# Mutating a minibinder against a MarR family regulator

The target is a MarR family transcriptional regulator from Nitrobacteraceae.

Target sequence: MIAPLVSDLDEQERALLAMDVAWVQWRSEFRQKIVAGGDKPVRSIFEADMIFAIVAHHALKGRPVTLKELATYFGSIATEATISRHIDDMVKNSLVERRLDGKDRRRMFLIPTRRLEGIGHQFEQARLRIMREHGFVWNGGKSTE

Starting binder: HEETPEEREERRQELLAALAAIIQELQYLVVLYKAAGIDPEIVRQAEQPLAIRQAIYRKIAAQ

Computed backbone of the complex, before any changes:
Amino acid sequence: MIAPLVSDLDEQERALLAMDVAWVQWRSEFRQKIVAGGDKPVRSIFEADMIFAIVAHHALKGRPVTLKELATYFGSIATEATISRHIDDMVKNSLVERRLDGKDRRRMFLIPTRRLEGIGHQFEQARLRIMREHGFVWNGGKSTE
Amino acid sequence: HEETPEEREERRQELLAALAAIIQELQYLVVLYKAAGIDPEIVRQAEQPLAIRQAIYRKIAAQ
């Protein structure tokens, strides 16, 4: 009989692992519902989430990003072709709009839609729920459980 | 019901994949979000507790 995989973990470590597994699974299932297509690797889903956060953040500050700027931020993490493919998928799924710069027609800004804003709320609610289910609470900048 | 060695290995791989994804995301978020000027509070939420997850990963990987 082989030892249980988690036998070396203390109670807090086991709770954190269970929370992480649930969070990754929820994100994977949620992304499959919003982005048409089959199974996607977990890395691809996290790339899309990071793109989403950057696009939304800069738009809220009144300084939306372009595809070229976004690709620069990713540097060695992902190629411009990979970033462009994520943006195409987001546009197809009505999450992001392309908007031409009125002064420079070579620049195309990435603008979050209302649908993306709604998804952001669902994301926040799911994260908070999963944290509570596993004994963790948000306390203004630190998770202490 | 007893878990077979094959079932245990599948579960081990699933746990490692989930942890690796979270660890990699946390490592990249610091670099990427700082470069992009993201709210430092959001960055801190992503950085805590990276070391704990790395320790869990090593324990599961050793089994």

All structures and outcomes here are computed predictions, not laboratory measurements.

1. Swapping in R to K at position 8 and A to G at position 36 is predicted to weaken binding. In the starting design, our current lead, R8 touches target I2 and L5 and hydrogen-bonds to the target's A3 backbone, while A36 rests against target I54 and Y73. The mutant cannot be placed reliably, and either mutation could be responsible.

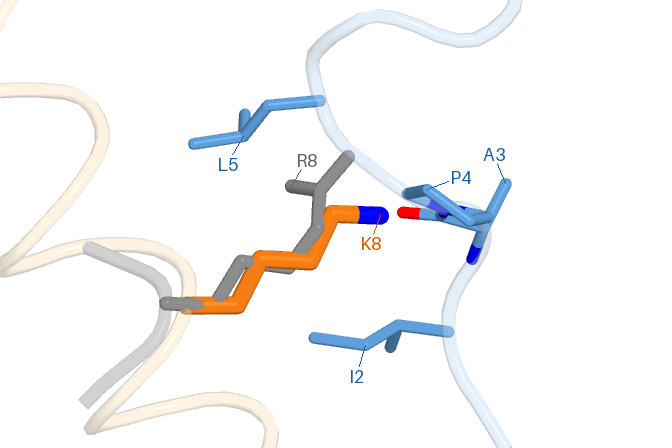
R to K at position 8, overlaid on the lead's pose, with the old side chain gray, the new one orange and target I2, A3, P4 and L5 blue. Dashes in these pictures mark polar contacts in a single prediction; the text goes by what most predictions agree on, which may be fewer bonds.

2. Carrying L to D at position 19 and E to L at position 25, the binder is expected to bind far worse than the current lead. Binder L19 covers target L17, and E25 forms a salt bridge with target R27. No dependable pose emerges, but the pair plausibly puts charge against a nonpolar surface while removing it where it has a partner.

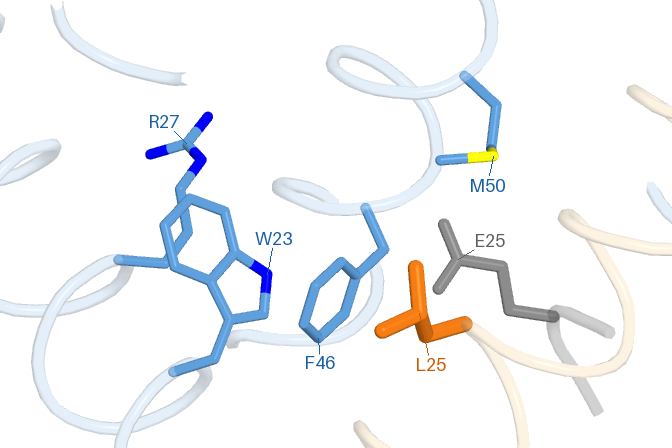
E to L at position 25, with target W23, R27, F46 and M50.

3. With L to P at position 15 and A to E at position 18, predicted affinity falls sharply. In the lead's first helix, L15 meets target L17, and A18 meets target V21 and V24. The new contacts are uncertain, though proline may disrupt the helix and glutamate may fit poorly against the valines.

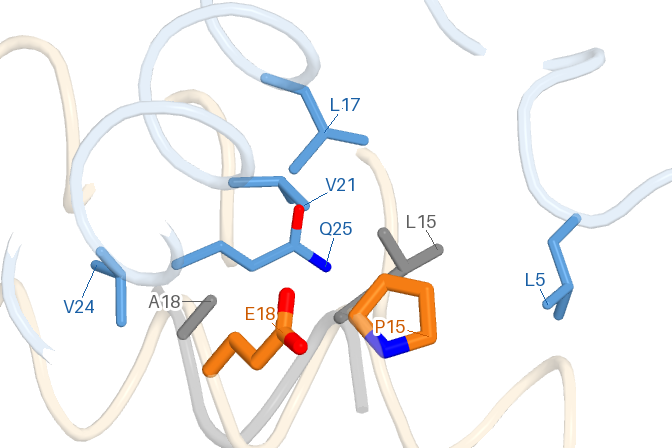
L to P at position 15 and A to E at position 18, overlaid on the lead's pose near target L17, V21 and V24.

4. Introduced into the current lead, R to Y at position 53 produces a large loss in predicted binding. R53, on the binder's second helix, forms a salt bridge with target D20. The mutant's placement is unresolved, but neutral tyrosine cannot replace that charge pairing, which probably explains the loss.

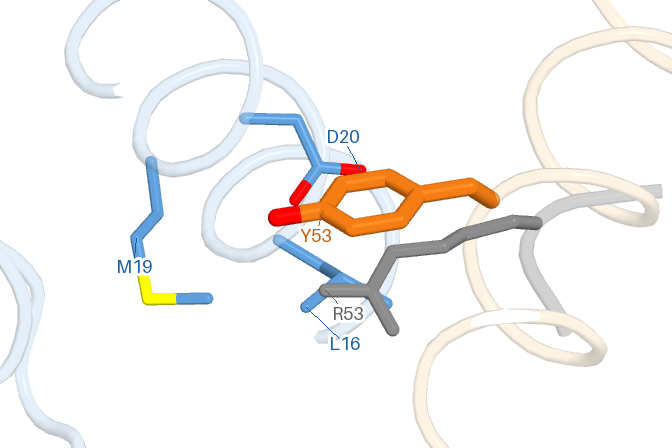
R to Y at position 53, overlaid on the lead's pose near target L16, M19 and D20.

5. The mutant with A to V at position 21 and I to E at position 22 is modelled as a much weaker binder. Binder A21 sits against target F46, and I22 against target D20 and V24. Without a trustworthy pose, crowding by valine and repulsion between glutamate and target D20 remain only possibilities.

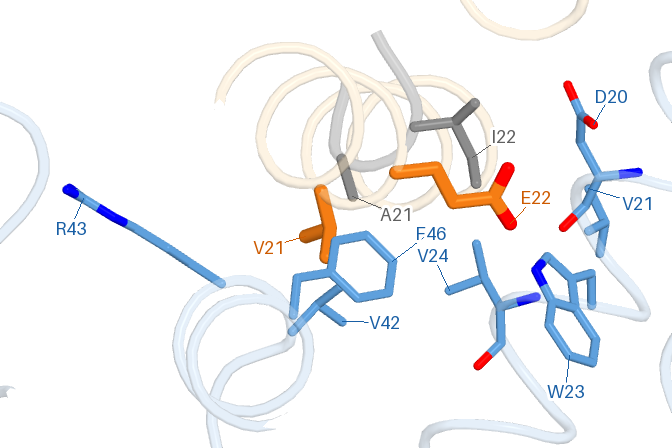
A to V at position 21 and I to E at position 22, overlaid on the lead's pose near target D20, V24 and F46.

6. Comparing R to A at position 11 plus Q to M at position 45 with the current lead, predicted binding favors the lead. Binder R11 leans on target L5, whereas Q45 has no consistent partner. Shortening R11 may cost that contact, but the mutant's geometry is too uncertain to tell.

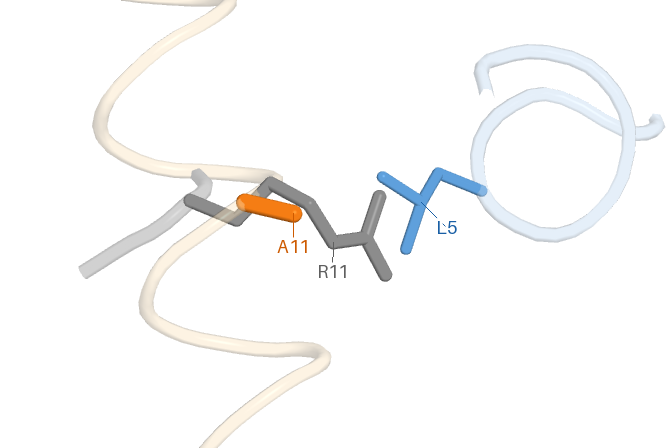
R to A at position 11, with target L5.

7. Swapping in L to R at position 32 and Y to L at position 33 is expected to leave a weaker binder. Binder L32 nestles among target M50, I54, Y73 and F74, and Y33 touches target A53. Arginine's charge seems ill suited to this hydrophobic patch, although no reliable complex is available to confirm it.

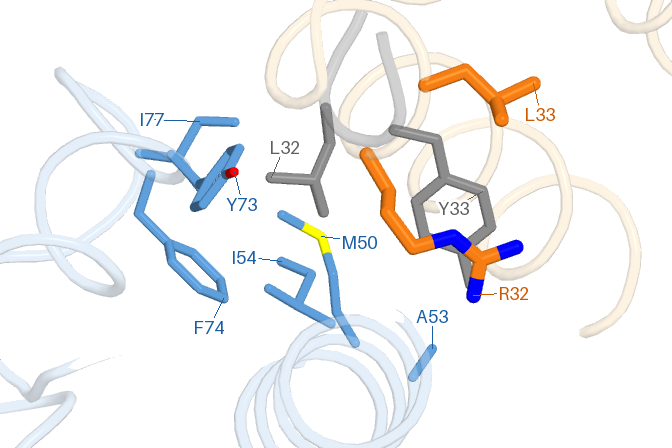
L to R at position 32 and Y to L at position 33, with target M50, A53, I54, Y73 and F74.

8. Carrying R to M at position 8 and I to Y at position 60, the binder is predicted to bind far worse. Binder R8 contacts target I2, A3 and L5, while I60 only grazes target L5, V6 and L9. Methionine lacks arginine's hydrogen-bond donors and tyrosine may be too bulky, but the mutant finds no clear position.

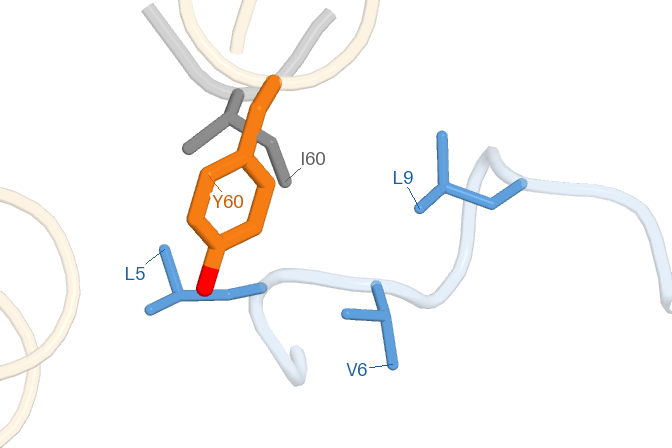
I to Y at position 60, overlaid on the lead's pose near target L5, V6 and L9.

9. With A to M at position 18 and R to I at position 53, computed affinity drops steeply. The pose is doubtful, but isoleucine, like tyrosine, cannot keep the salt bridge to target D20. Methionine may also crowd target V21 and V24, where alanine fits.

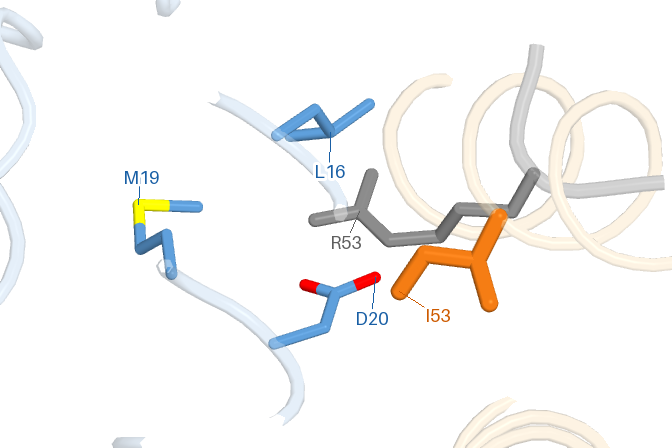
R to I at position 53, overlaid on the lead's pose near target L16, M19 and D20.

10. Introduced alone, E to V at position 25 produces a loss in predicted binding. Binder E25 lies against target F46 and pairs with target R27. The mutant has no convincing pose, but valine, like leucine earlier, removes the negative charge, suggesting that the salt bridge matters.

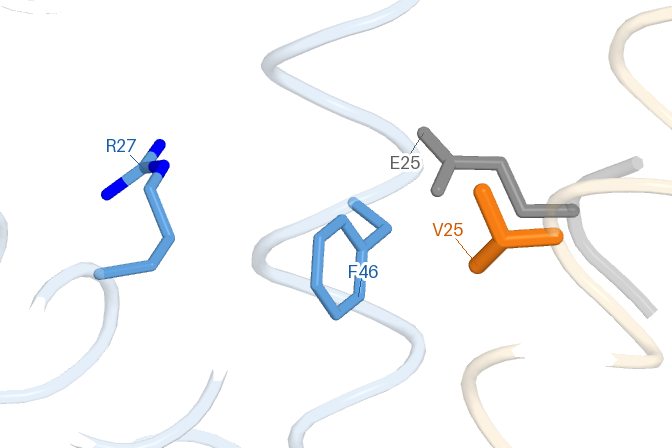
E to V at position 25, with target R27 and F46.

11. The mutant with Y to M at position 28 and A to M at position 36 is modelled as a much stronger binder and becomes the current lead. Where binder Y28 touches only target I77, M28 also reaches target R43, F46 and M50. Binder M36 stays against target I54 and Y73 but lacks alanine's backbone hydrogen bond to target H58. Elsewhere, binder A35 gains target Y73, while L29 and I38 lose their packing against target M50 and H57, respectively. Flexible methionines probably fit this largely nonpolar surface better, though their contributions cannot be separated.

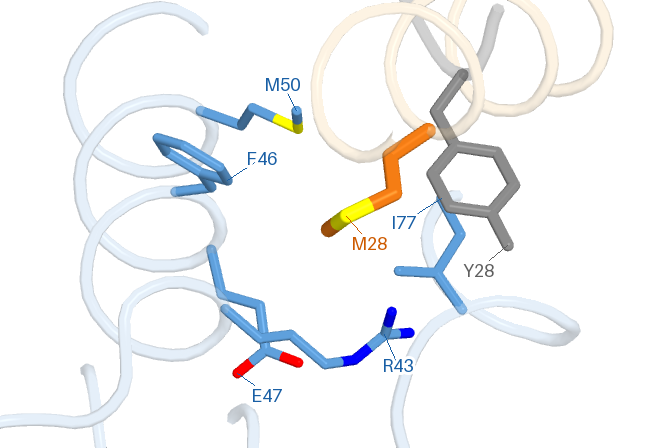
Y to M at position 28, with target R43, F46, M50 and I77.

12. Comparing L to E at position 15 with the current lead, predicted binding favors the mutant, which is carried forward. Glutamate keeps leucine's contact with target L17. Binder E14 and A18 pick up target V21 and V24, respectively, while Q63 loses a hydrogen bond to target D8. The helix may settle differently, but the contacts at position 15 do not explain the gain.

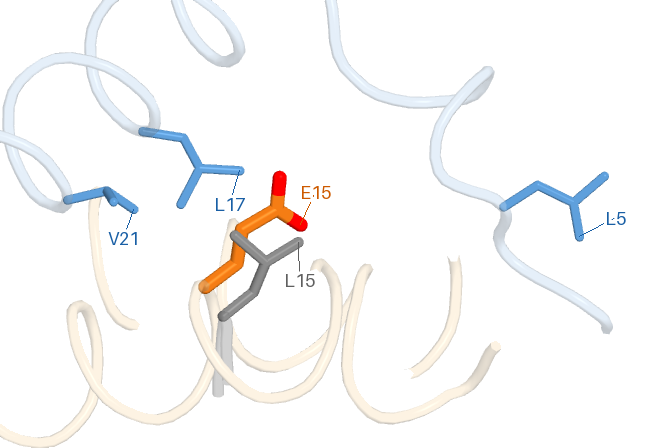
L to E at position 15, with target L5, L17 and V21.

13. Swapping in A to R at position 55 leaves predicted binding about the same, so the lead stands. Binder A55 has no regular partner, whereas arginine forms a salt bridge with target E13. Binder K59 already pairs with that glutamate in the starting design, so another bridge may add little.

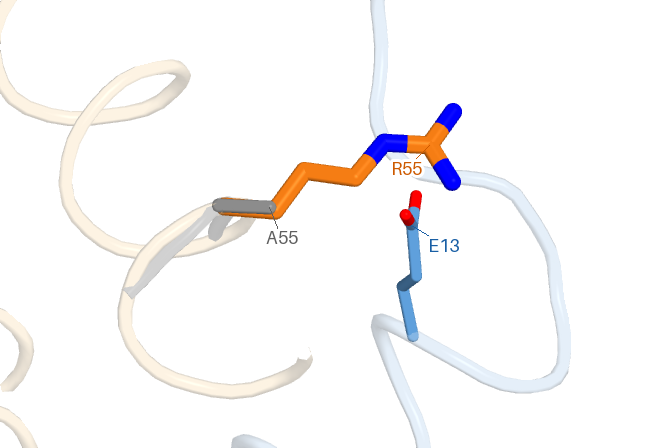
A to R at position 55, with target E13.

14. Carrying A to E at position 62, the binder is expected to bind like the current lead, and the mutation is not kept. Neither side chain engages the target consistently from the end of the second helix, which likely explains the tie.

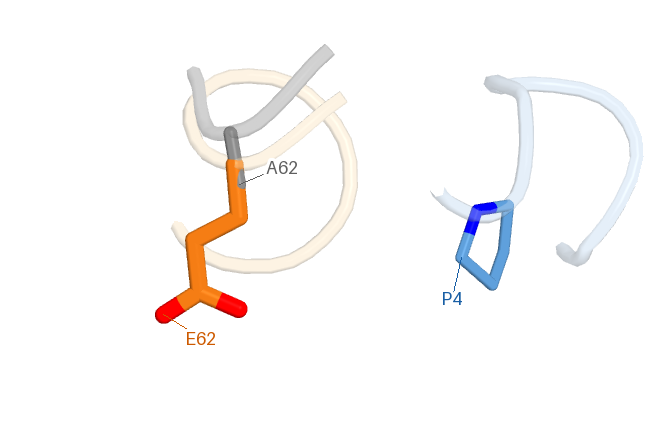
A to E at position 62, with target P4.

15. With Q to D at position 24 and I to V at position 60, predicted affinity improves, giving a new lead. Binder Q24 merely brushes target V42, R43 and F46, but D24 forms a salt bridge with target R43. Binder I60 by now meets target L9 and L17, and valine keeps only L9. Binder E25 gains target M50 and escapes the like charge of target D49, K59 gains packing against target S7 and E13, and M28 loses target F46. The new bridge is a plausible cause, but neither mutation is tested alone.

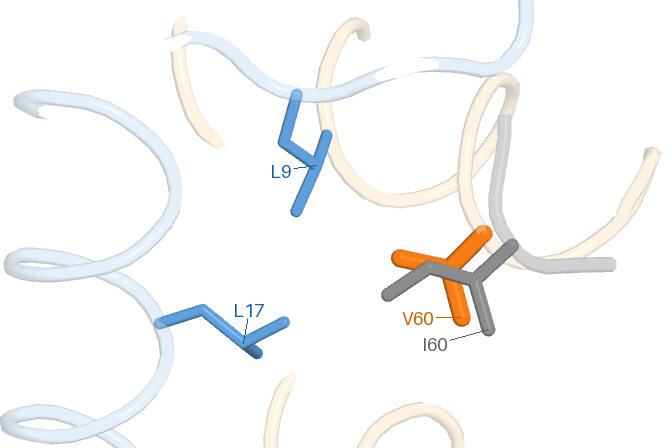
I to V at position 60, with target L9 and L17.

16. Introduced together, L to K at position 29 and V to P at position 31 reduce predicted binding and are dropped. Lysine rests on target M50, which leucine only skims, and proline keeps valine's contact with target I77. However, binder E25 loses target M50 and K59 loses target S7, perhaps because proline distorts the first helix.

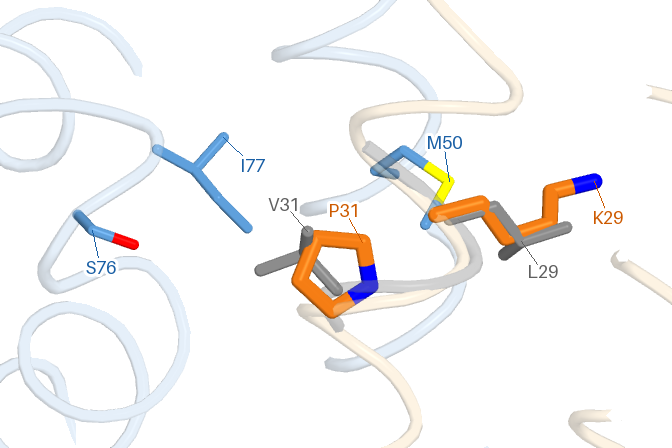
L to K at position 29 and V to P at position 31, with target M50, S76 and I77.

17. The mutant with E to M at position 15 and L to F at position 32 is modelled as a much weaker binder than the current lead. Methionine keeps target L17 and adds L5 and V21. Phenylalanine retains target I54 and Y73 but gives up M50, F74 and I77. Binder E25, A35 and M36 also lose target M50, Y73 and I54, respectively. The ring may be too large for this patch, although position 15 could contribute too.

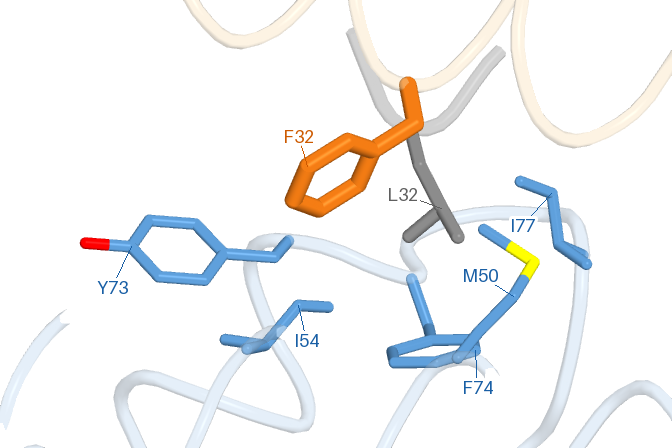
L to F at position 32, with target M50, I54, Y73, F74 and I77.

The best design is mutant 15, which carries E15, D24, M28, M36 and V60 and is predicted to bind far better than the start, with a confidently modelled interface.

Final binder: HEETPEEREERRQEELAALAAIIDELQMLVVLYKAMGIDPEIVRQAEQPLAIRQAIYRKVAAQ

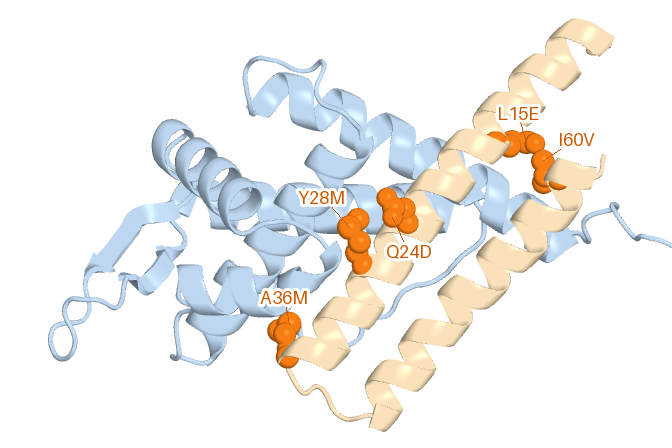
The final complex, with the target pale blue, the binder pale orange and side chains that differ from the start as orange spheres.

The predictions favor nonpolar, nonaromatic side chains against the target patch of M50, I54, Y73, F74 and I77: leucine at binder position 32, flanked by methionines at 28 and 36. They also favor complementary charges, with binder R53 facing target D20 and E25 facing target R27, both supported by single mutations. Binder D24 and K59 add bridges to target R43 and E13, though their individual value is untested.

Elsewhere on the binder, the favored designs keep small residues at 18 and 21 and aliphatic ones at 19, 22, 56 and 60, with glutamate preferred over leucine at 15. The predictions argue against removing the charges at 25 and 53. Less certainly, since the evidence comes from paired mutations, they disfavor proline in the first helix, charge at 18, 19, 22 or 32, and aromatic bulk at 32 or 60.